# Lab notebook: a minibinder against a DmmA-like C-terminal domain

The target is the dimethylamine monooxygenase subunit DmmA-like C-terminal domain-containing protein from Brevibacillus; the sequence may be one domain of it.

Target sequence: MQKQRCVLLVDAAGEPASHELRKQLSESNLPFEVHHVGKGSLGQPGLAELLSNQQIGTYLYVYTAWDLQKPLLRLAEEAGFSDDEMECRGFGPMSKQVYCSACQEMNEVQQELELFCDFCGIHLTVSDHFSKRLQAYLGYTSIQ

Starting design: MITFKELVEILKSANKGGKLILRNEYNRSEEGWKQWIRRFMNVKKFTLEKKDGDYYLEYEKKEN

Structure prediction before any mutation:
Amino acid sequence: MQKQRCVLLVDAAGEPASHELRKQLSESNLPFEVHHVGKGSLGQPGLAELLSNQQIGTYLYVYTAWDLQKPLLRLAEEAGFSDDEMECRGFGPMSKQVYCSACQEMNEVQQELELFCDFCGIHLTVSDHFSKRLQAYLGYTSIQ
Amino acid sequence: MITFKELVEILKSANKGGKLILRNEYNRSEEGWKQWIRRFMNVKKFTLEKKDGDYYLEYEKKEN
């Protein structure tokens, strides 16, 4: 509706979902470009230059493994994309940082909603909100 | 049509204070414009008023 043209940043993890997206964009007569990216792309100036040279009104799709999401979002923001001009989807295994509210140690989970803290052993429930201050999801004790 | 790079350069080089009209032809939301103003114009304060589809910006940049 508001989109005039699209750019897709895709890696191997996001590739299958990108085919349905490409079909939808074609059916809507929206011009789009696909650029395959990886961790090596983050160290190259070419991706940042590609993004900053897009015309105003370009919509960005970032369909990649979870570990590329934050770095690519940062590049897009630095190039000038706003939050409502992007759709980011993470694929594949996700490793979250989980802060233990009892002992303040960092734990890792993939998709689990609960864990036992690796350091103090207390049972934690993983918050569904990411804390920018902690750079982690909060792991809190569920009682009852 | 203007690129993200070109518009960012214009906003960065804008006077320390003044008025700008952000034309609706760029198809950006109010929130999109606010993010750009805060991110690229180094503003101390600003107001943004929508009139006839365009955004009227009054701003003052931070001192450097």

Every structure and every binding outcome below was computed from modelled complexes, not measured at the bench.

## Position 4 and its neighbours

Round 1 paired F4Q with Q35R. What the two did to binding, by prediction, was weaken it, so the start remained the best design so far. The binder's F4, in helix 1, had packed on the target's S52, Q54, Q55, I56, G80 and F81. Its Q35, in helix 2, had hydrogen-bonded to the target's D83. The model could not place either new side chain reliably. A polar Q probably suits that largely nonpolar contact poorly, though R35 may share the blame.

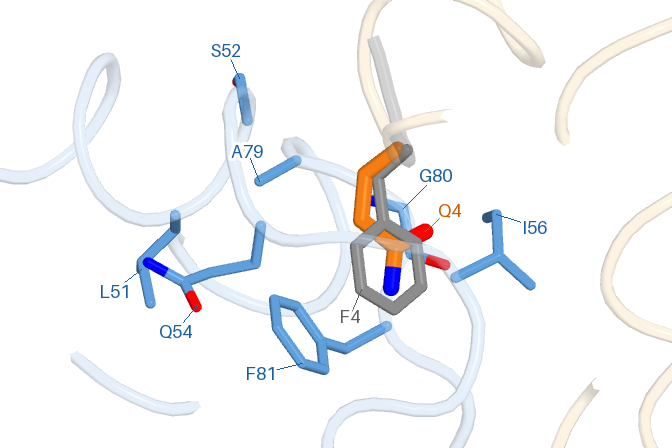
Close-up of F4Q near the target's L51, S52, Q54, I56, A79, G80 and F81, with the old side chain gray, the new one orange and the target blue. In every panel, a dashed line is a polar contact in that particular model; the description keeps to bonds found in a majority of the models.

Round 2 brought in T3Y and F40Y. With both introduced, what the prediction showed was much looser binding, and neither was kept. In the best design so far, the binder's T3, in the N-terminal loop, packed on the target's N53 and Q54, while F40, in helix 2, packed on G80. No trustworthy placement emerged for either tyrosine. Added bulk at 3 or an added hydroxyl at 40 could be the cause; the pair cannot say which.

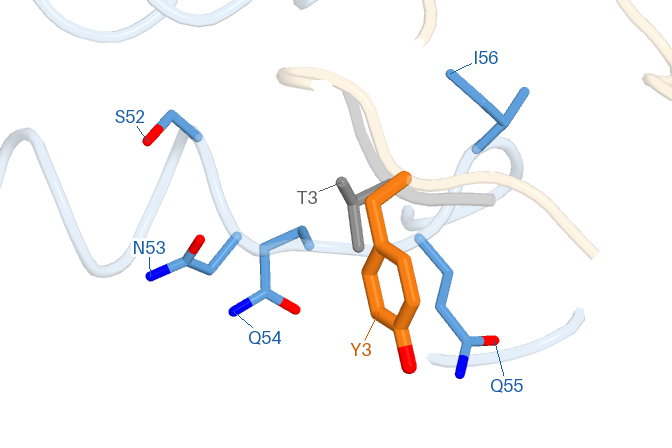
Close-up of T3Y near the target's S52, N53, Q54, Q55 and I56.

Round 3 combined T3N with R39Y. With these applied, contact with the target was expected to weaken severely, and the start stayed in front. The binder's R39, in helix 2, had used its side chain to hydrogen-bond to the backbone of the target's E77 and F81, and had packed on E77. The new contacts could not be read with confidence. Losing a positive charge beside acidic E77 is a likely reason, but T3N changed too.

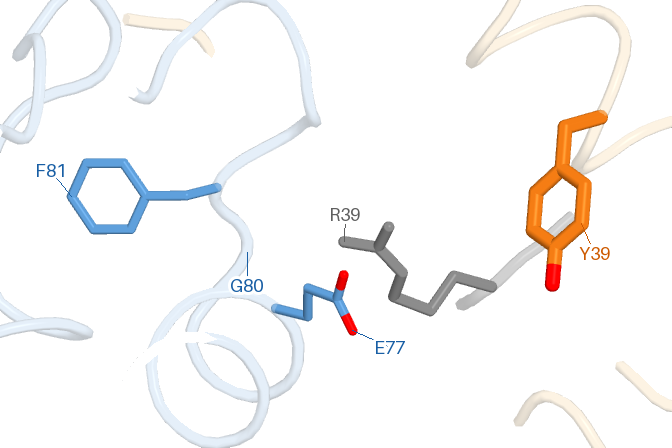
Close-up of R39Y, laid onto the earlier design's pose, near the target's E77, G80 and F81.

Round 4 tested F4S alone. Put simply, F4S made this binder stick to the target less tightly in the prediction, and it was dropped. The binder's F4 had offered a broad nonpolar surface to the target's I56, G80 and F81, among others. S4 had no dependable modelled position. Here the loss belongs to position 4 itself: serine is probably too small and too polar to replace that packing.

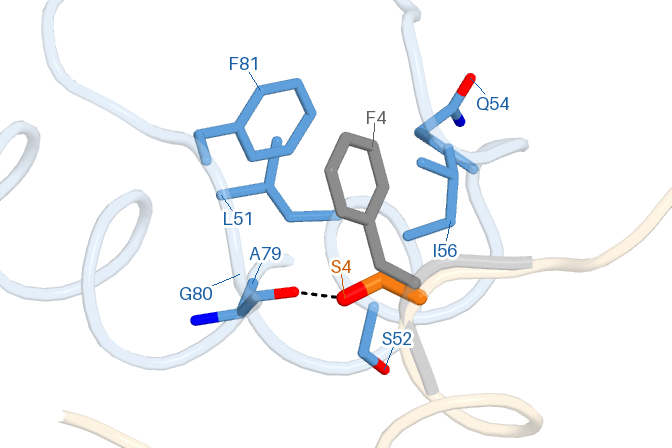
Close-up of F4S near the target's L51, S52, Q54, I56, A79, G80 and F81.

## The R28 loop and the N-terminus

Round 5 joined R28E to F40L. The pair in the binder: likely a far poorer binder than the best design so far, which was still the start. The binder's R28, in the loop before helix 2, had formed a salt bridge with the target's E85, bonded to the backbone of G80 and packed on I56. Neither replacement could be placed with confidence. E28 would set negative charge against negative charge at E85, a probable source of trouble, although F40L may have contributed.

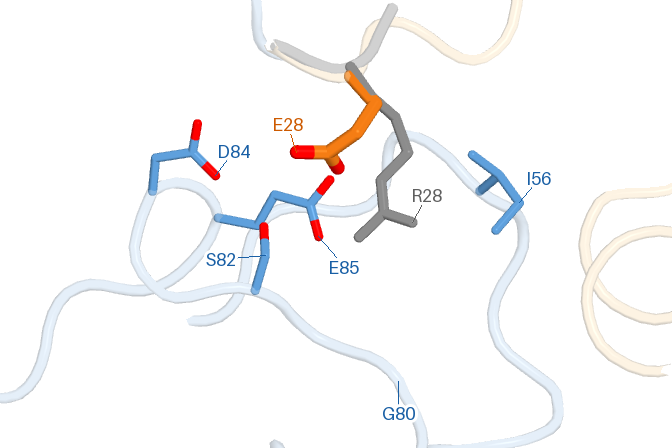
Close-up of R28E, laid onto the earlier design's pose, near the target's I56, G80, S82, D84 and E85.

Round 6 carried F4V and R28L. What they did to predicted binding was weaken it, and the start was retained. V4 is nonpolar like the binder's original F4 but smaller, and L28 cannot form the salt bridge that R28 made with the target's E85. The modelled contacts were again too uncertain to read. Either shortfall could explain the result, and the round does not separate them.

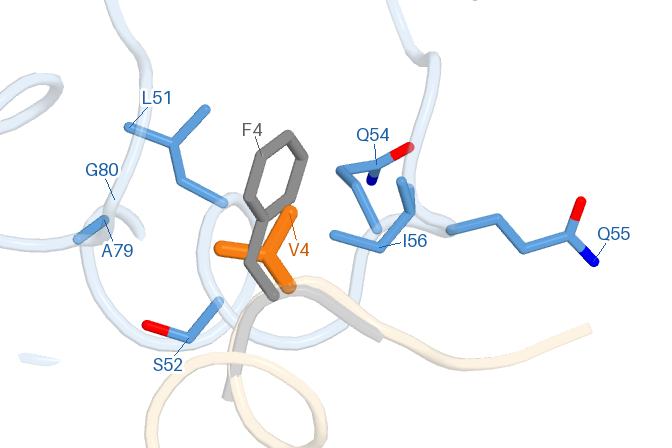
Close-up of F4V near the target's L51, S52, Q54, Q55, I56, A79 and G80.

Round 7 tried I2R by itself. With I2R introduced, what the prediction showed was steady binding; it was not carried forward. The binder's I2, in the N-terminal loop, had packed on the target's I56 and paired with it backbone to backbone. R2 kept the backbone pairing but lost the packing. The binder's N27 also lost its bond to the target's Q2, and R28 its packing on I56. The surviving backbone pairing, which does not rely on side-chain chemistry, may be what mattered most here.

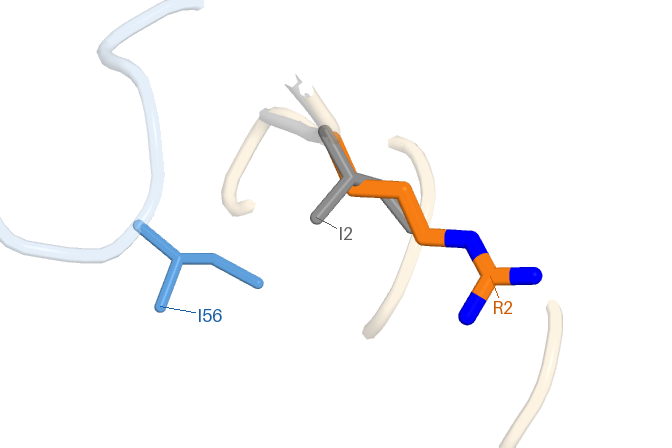
Close-up of I2R near the target's I56.

Round 8 put F4G together with R39E. With both applied, contact with the target was expected to weaken drastically, leaving the start in place. G4 has no side chain to replace the binder's F4 packing, and E39 swaps a positive charge for a negative one beside the target's E77. No reliable arrangement was found for either. Lost packing and charge repulsion are both plausible, with no way to apportion them.

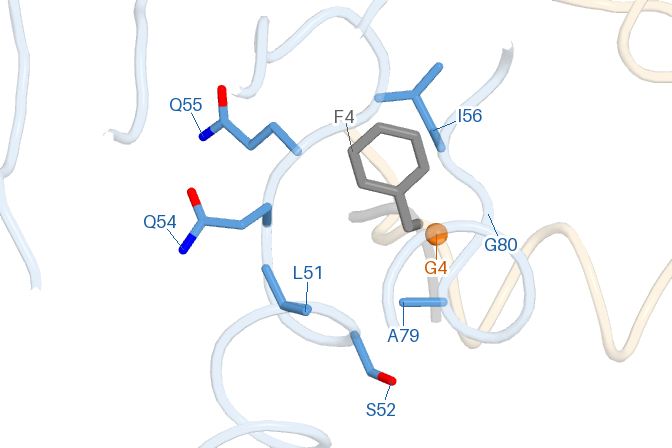
Close-up of F4G near the target's L51, S52, Q54, Q55, I56, A79 and G80.

Round 9 tested M1P alone. Put simply, M1P made this binder stick to the target more tightly in the prediction, and it became the best design so far. The binder's M1, at the start of the chain, had packed on the target's Q55, and P1 did the same. Elsewhere, the binder's N27 lost its bond to the target's Q2, and R28 its packing on I56. The contacts therefore do not explain the gain.

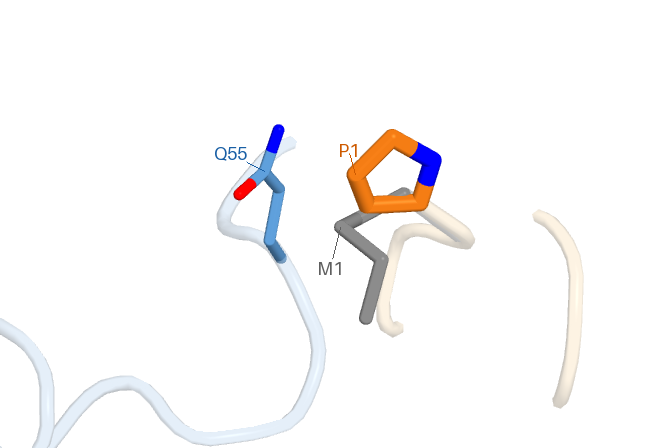
Close-up of M1P near the target's Q55.

## Facing the target's acidic loop

Round 10 added F4L and R28K to the M1P design. The pair in the binder: likely on par with the best design so far, and so not adopted. L4 kept the backbone pairing with the target's Q54 and most of the old packing, giving up Q55 and gaining A79. K28 kept the salt bridge with the target's E85 and bonded to S82, but lost R28's bond to the backbone of G80. Keeping a nonpolar residue at 4 and a positive one at 28 probably preserved the essentials.

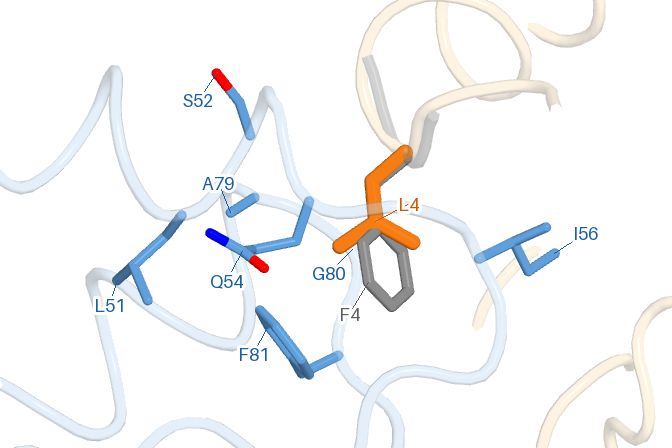
Close-up of F4L near the target's L51, S52, Q54, I56, A79, G80 and F81.

Round 11 tested E31K. What it did to predicted binding was leave it as it was, and M1P alone remained the best design so far. The binder's E31, in helix 2, had no lasting contact with the target. K31 only grazed the target's D83 and D84. Its positive charge suits those acids, but so light a touch probably adds little.

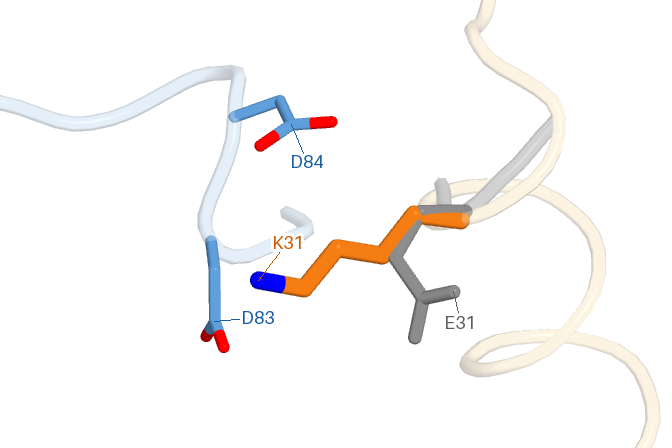
Close-up of E31K near the target's D83 and D84.

Round 12 paired E25R with S29N. With both introduced, what the prediction showed was looser binding, and neither was kept. Position 25, in a binder loop, had no steady target contact before or after. N29 preserved S29's hydrogen bond to the target's D84. The binder's Q35 gained packing on the target's S82, but R39 lost its bond to the backbone of E77. That loss may matter, though the contacts leave the result largely unexplained.

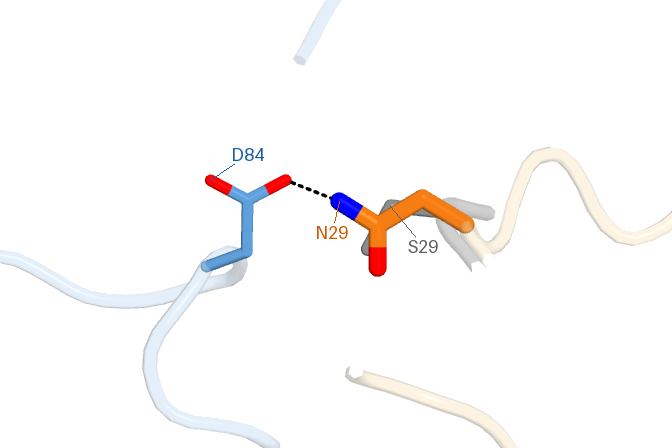
Close-up of S29N near the target's D84.

Round 13 combined G32N with F40D. With these applied, contact with the target was expected to weaken greatly, and the M1P design held its place. N32, in helix 2, gained a hydrogen bond to the target's D84, but the binder's S29 lost its own. D40 no longer packed on the target's G80, and the binder's I2 and F4 lost packing on I56 and Q55. Replacing a nonpolar ring with a charged side chain probably cost more than N32 returned, though the two were never separated.

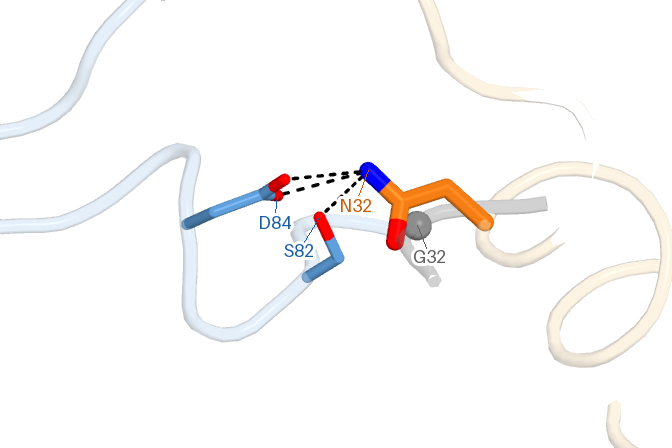
Close-up of G32N near the target's S82 and D84.

## Helix 2 over I56 and G80

Round 14 joined E31L to W36H. Put simply, the pair made this binder stick to the target more tightly in the prediction, and both joined M1P in the best design so far. L31 packed on the target's D84, where E31 had made no steady contact. H36 kept W36's packing on G80 and its bond to that residue's backbone, but gave up I56. The binder's R28 gained packing on I56 while Y26 lost it. These mixed changes do not show which substitution helped.

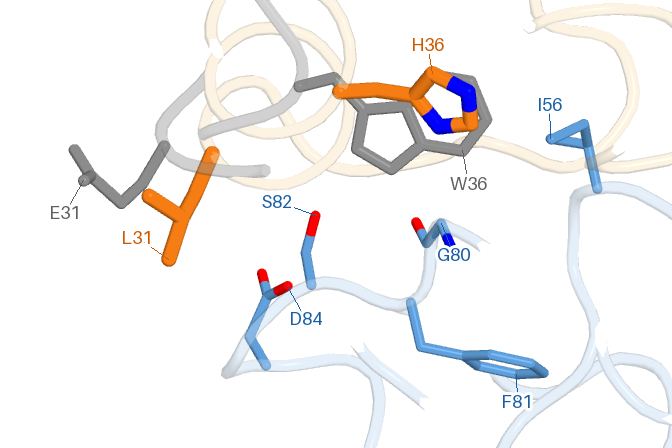
Close-up of W36H and E31L near the target's I56, G80, F81, S82 and D84.

Round 15 tested R39F alone. R39F in the binder: likely a far poorer binder than the best design so far, so R39 was restored. The binder's R39 had bonded to the backbone of the target's E77 and F81. F39 had no dependable modelled contacts, and phenylalanine can offer neither positive charge nor side-chain hydrogen bonds, which probably explains the large loss.

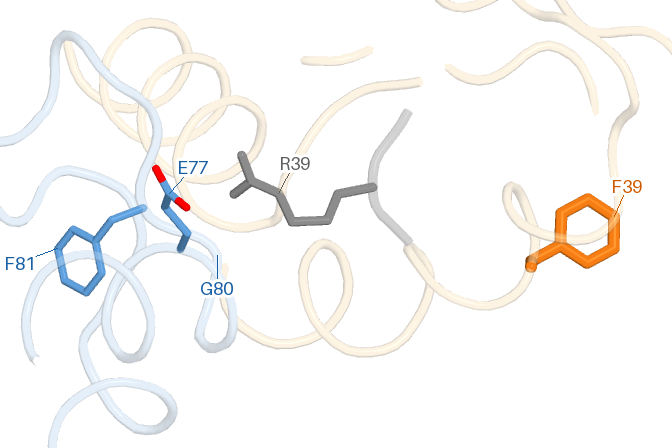
Close-up of R39F, laid onto the earlier design's pose, near the target's E77, G80 and F81.

Round 16 carried Y26F and L31N. What they did to predicted binding was leave it as it was, and neither was adopted. The binder's Y26 had packed on the target's Q4; F26 packed on I56 instead. N31 exchanged L31's packing on D84 for a hydrogen bond to D83. These trades may simply have balanced out.

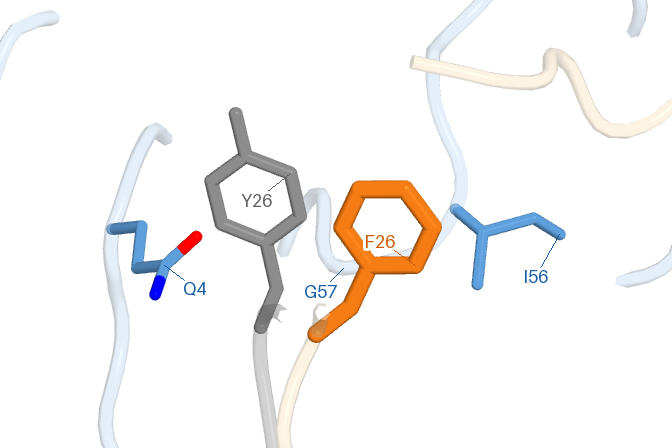
Close-up of Y26F near the target's Q4, I56 and G57.

Round 17 brought in F4L and H36V. With both introduced, what the prediction showed was tighter binding, and both were kept. L4 paired through its backbone with the target's S52 and Q54, and packed on S52, Q54, I56, A79, G80 and F81. V36 touched G80 and S82 only lightly, but the binder's Y26 and W33 now packed on I56. The smaller V36 may have given them room. Some packing by the binder's T3, R28 and L31 was lost, and the separate shares of F4L and H36V are unknown.

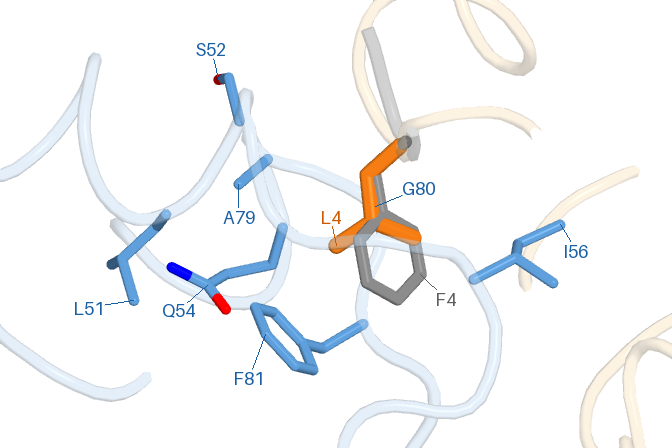
Close-up of F4L near the target's L51, S52, Q54, I56, A79, G80 and F81.

The overall best was this last design, carrying M1P, F4L, E31L and W36V relative to the start, and predicted to bind far better than it.

Final design: PITLKELVEILKSANKGGKLILRNEYNRSELGWKQVIRRFMNVKKFTLEKKDGDYYLEYEKKEN

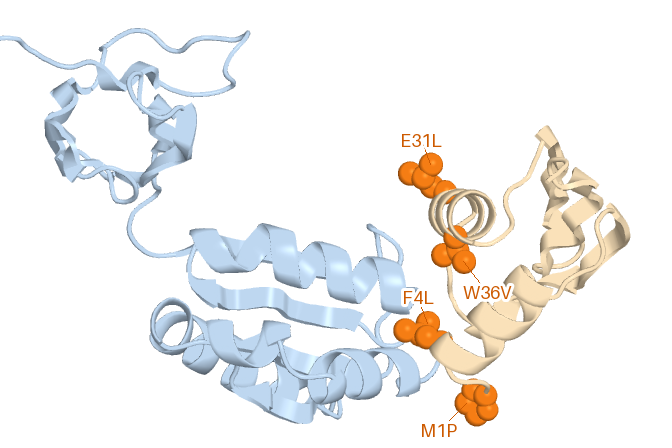
The whole final complex, with the target pale blue, the binder pale orange and the side chains that differ from the start shown as orange spheres.

## What this target wants from a binder

The predictions favor a sizeable nonpolar side chain at binder position 4, set against the target's I56, G80 and F81. F and L both served. S alone weakened binding, and Q, V and G appeared only in weakened pairs.

They also favor positive charge at two places. R39 reaches the backbone of the target's E77 and F81; F39 alone was costly, and Y39 and E39 fell in badly weakened pairs. R28 meets E85, and K28 held level alongside F4L. Negative charge at either position is best avoided, though E28 and E39 were each tested only with a partner.

F40 is best left as it is: Y, L and D all came in much weaker pairs, none isolated. T3 deserves similar caution, for the same reason. Q35, bonded to D83, and S29, bonded to D84, are sensible to keep, but their own importance was not isolated.

Other positions look freer. Position 2 seems to work mainly through its backbone, since R2 changed little. Position 31 accepted K without loss, while L31 arrived in a stronger pair. At position 36, the predictions favored the move from W to H to V, each step with a partner, so bulk there does not seem necessary. P1 helped on its own, for reasons the contacts do not reveal.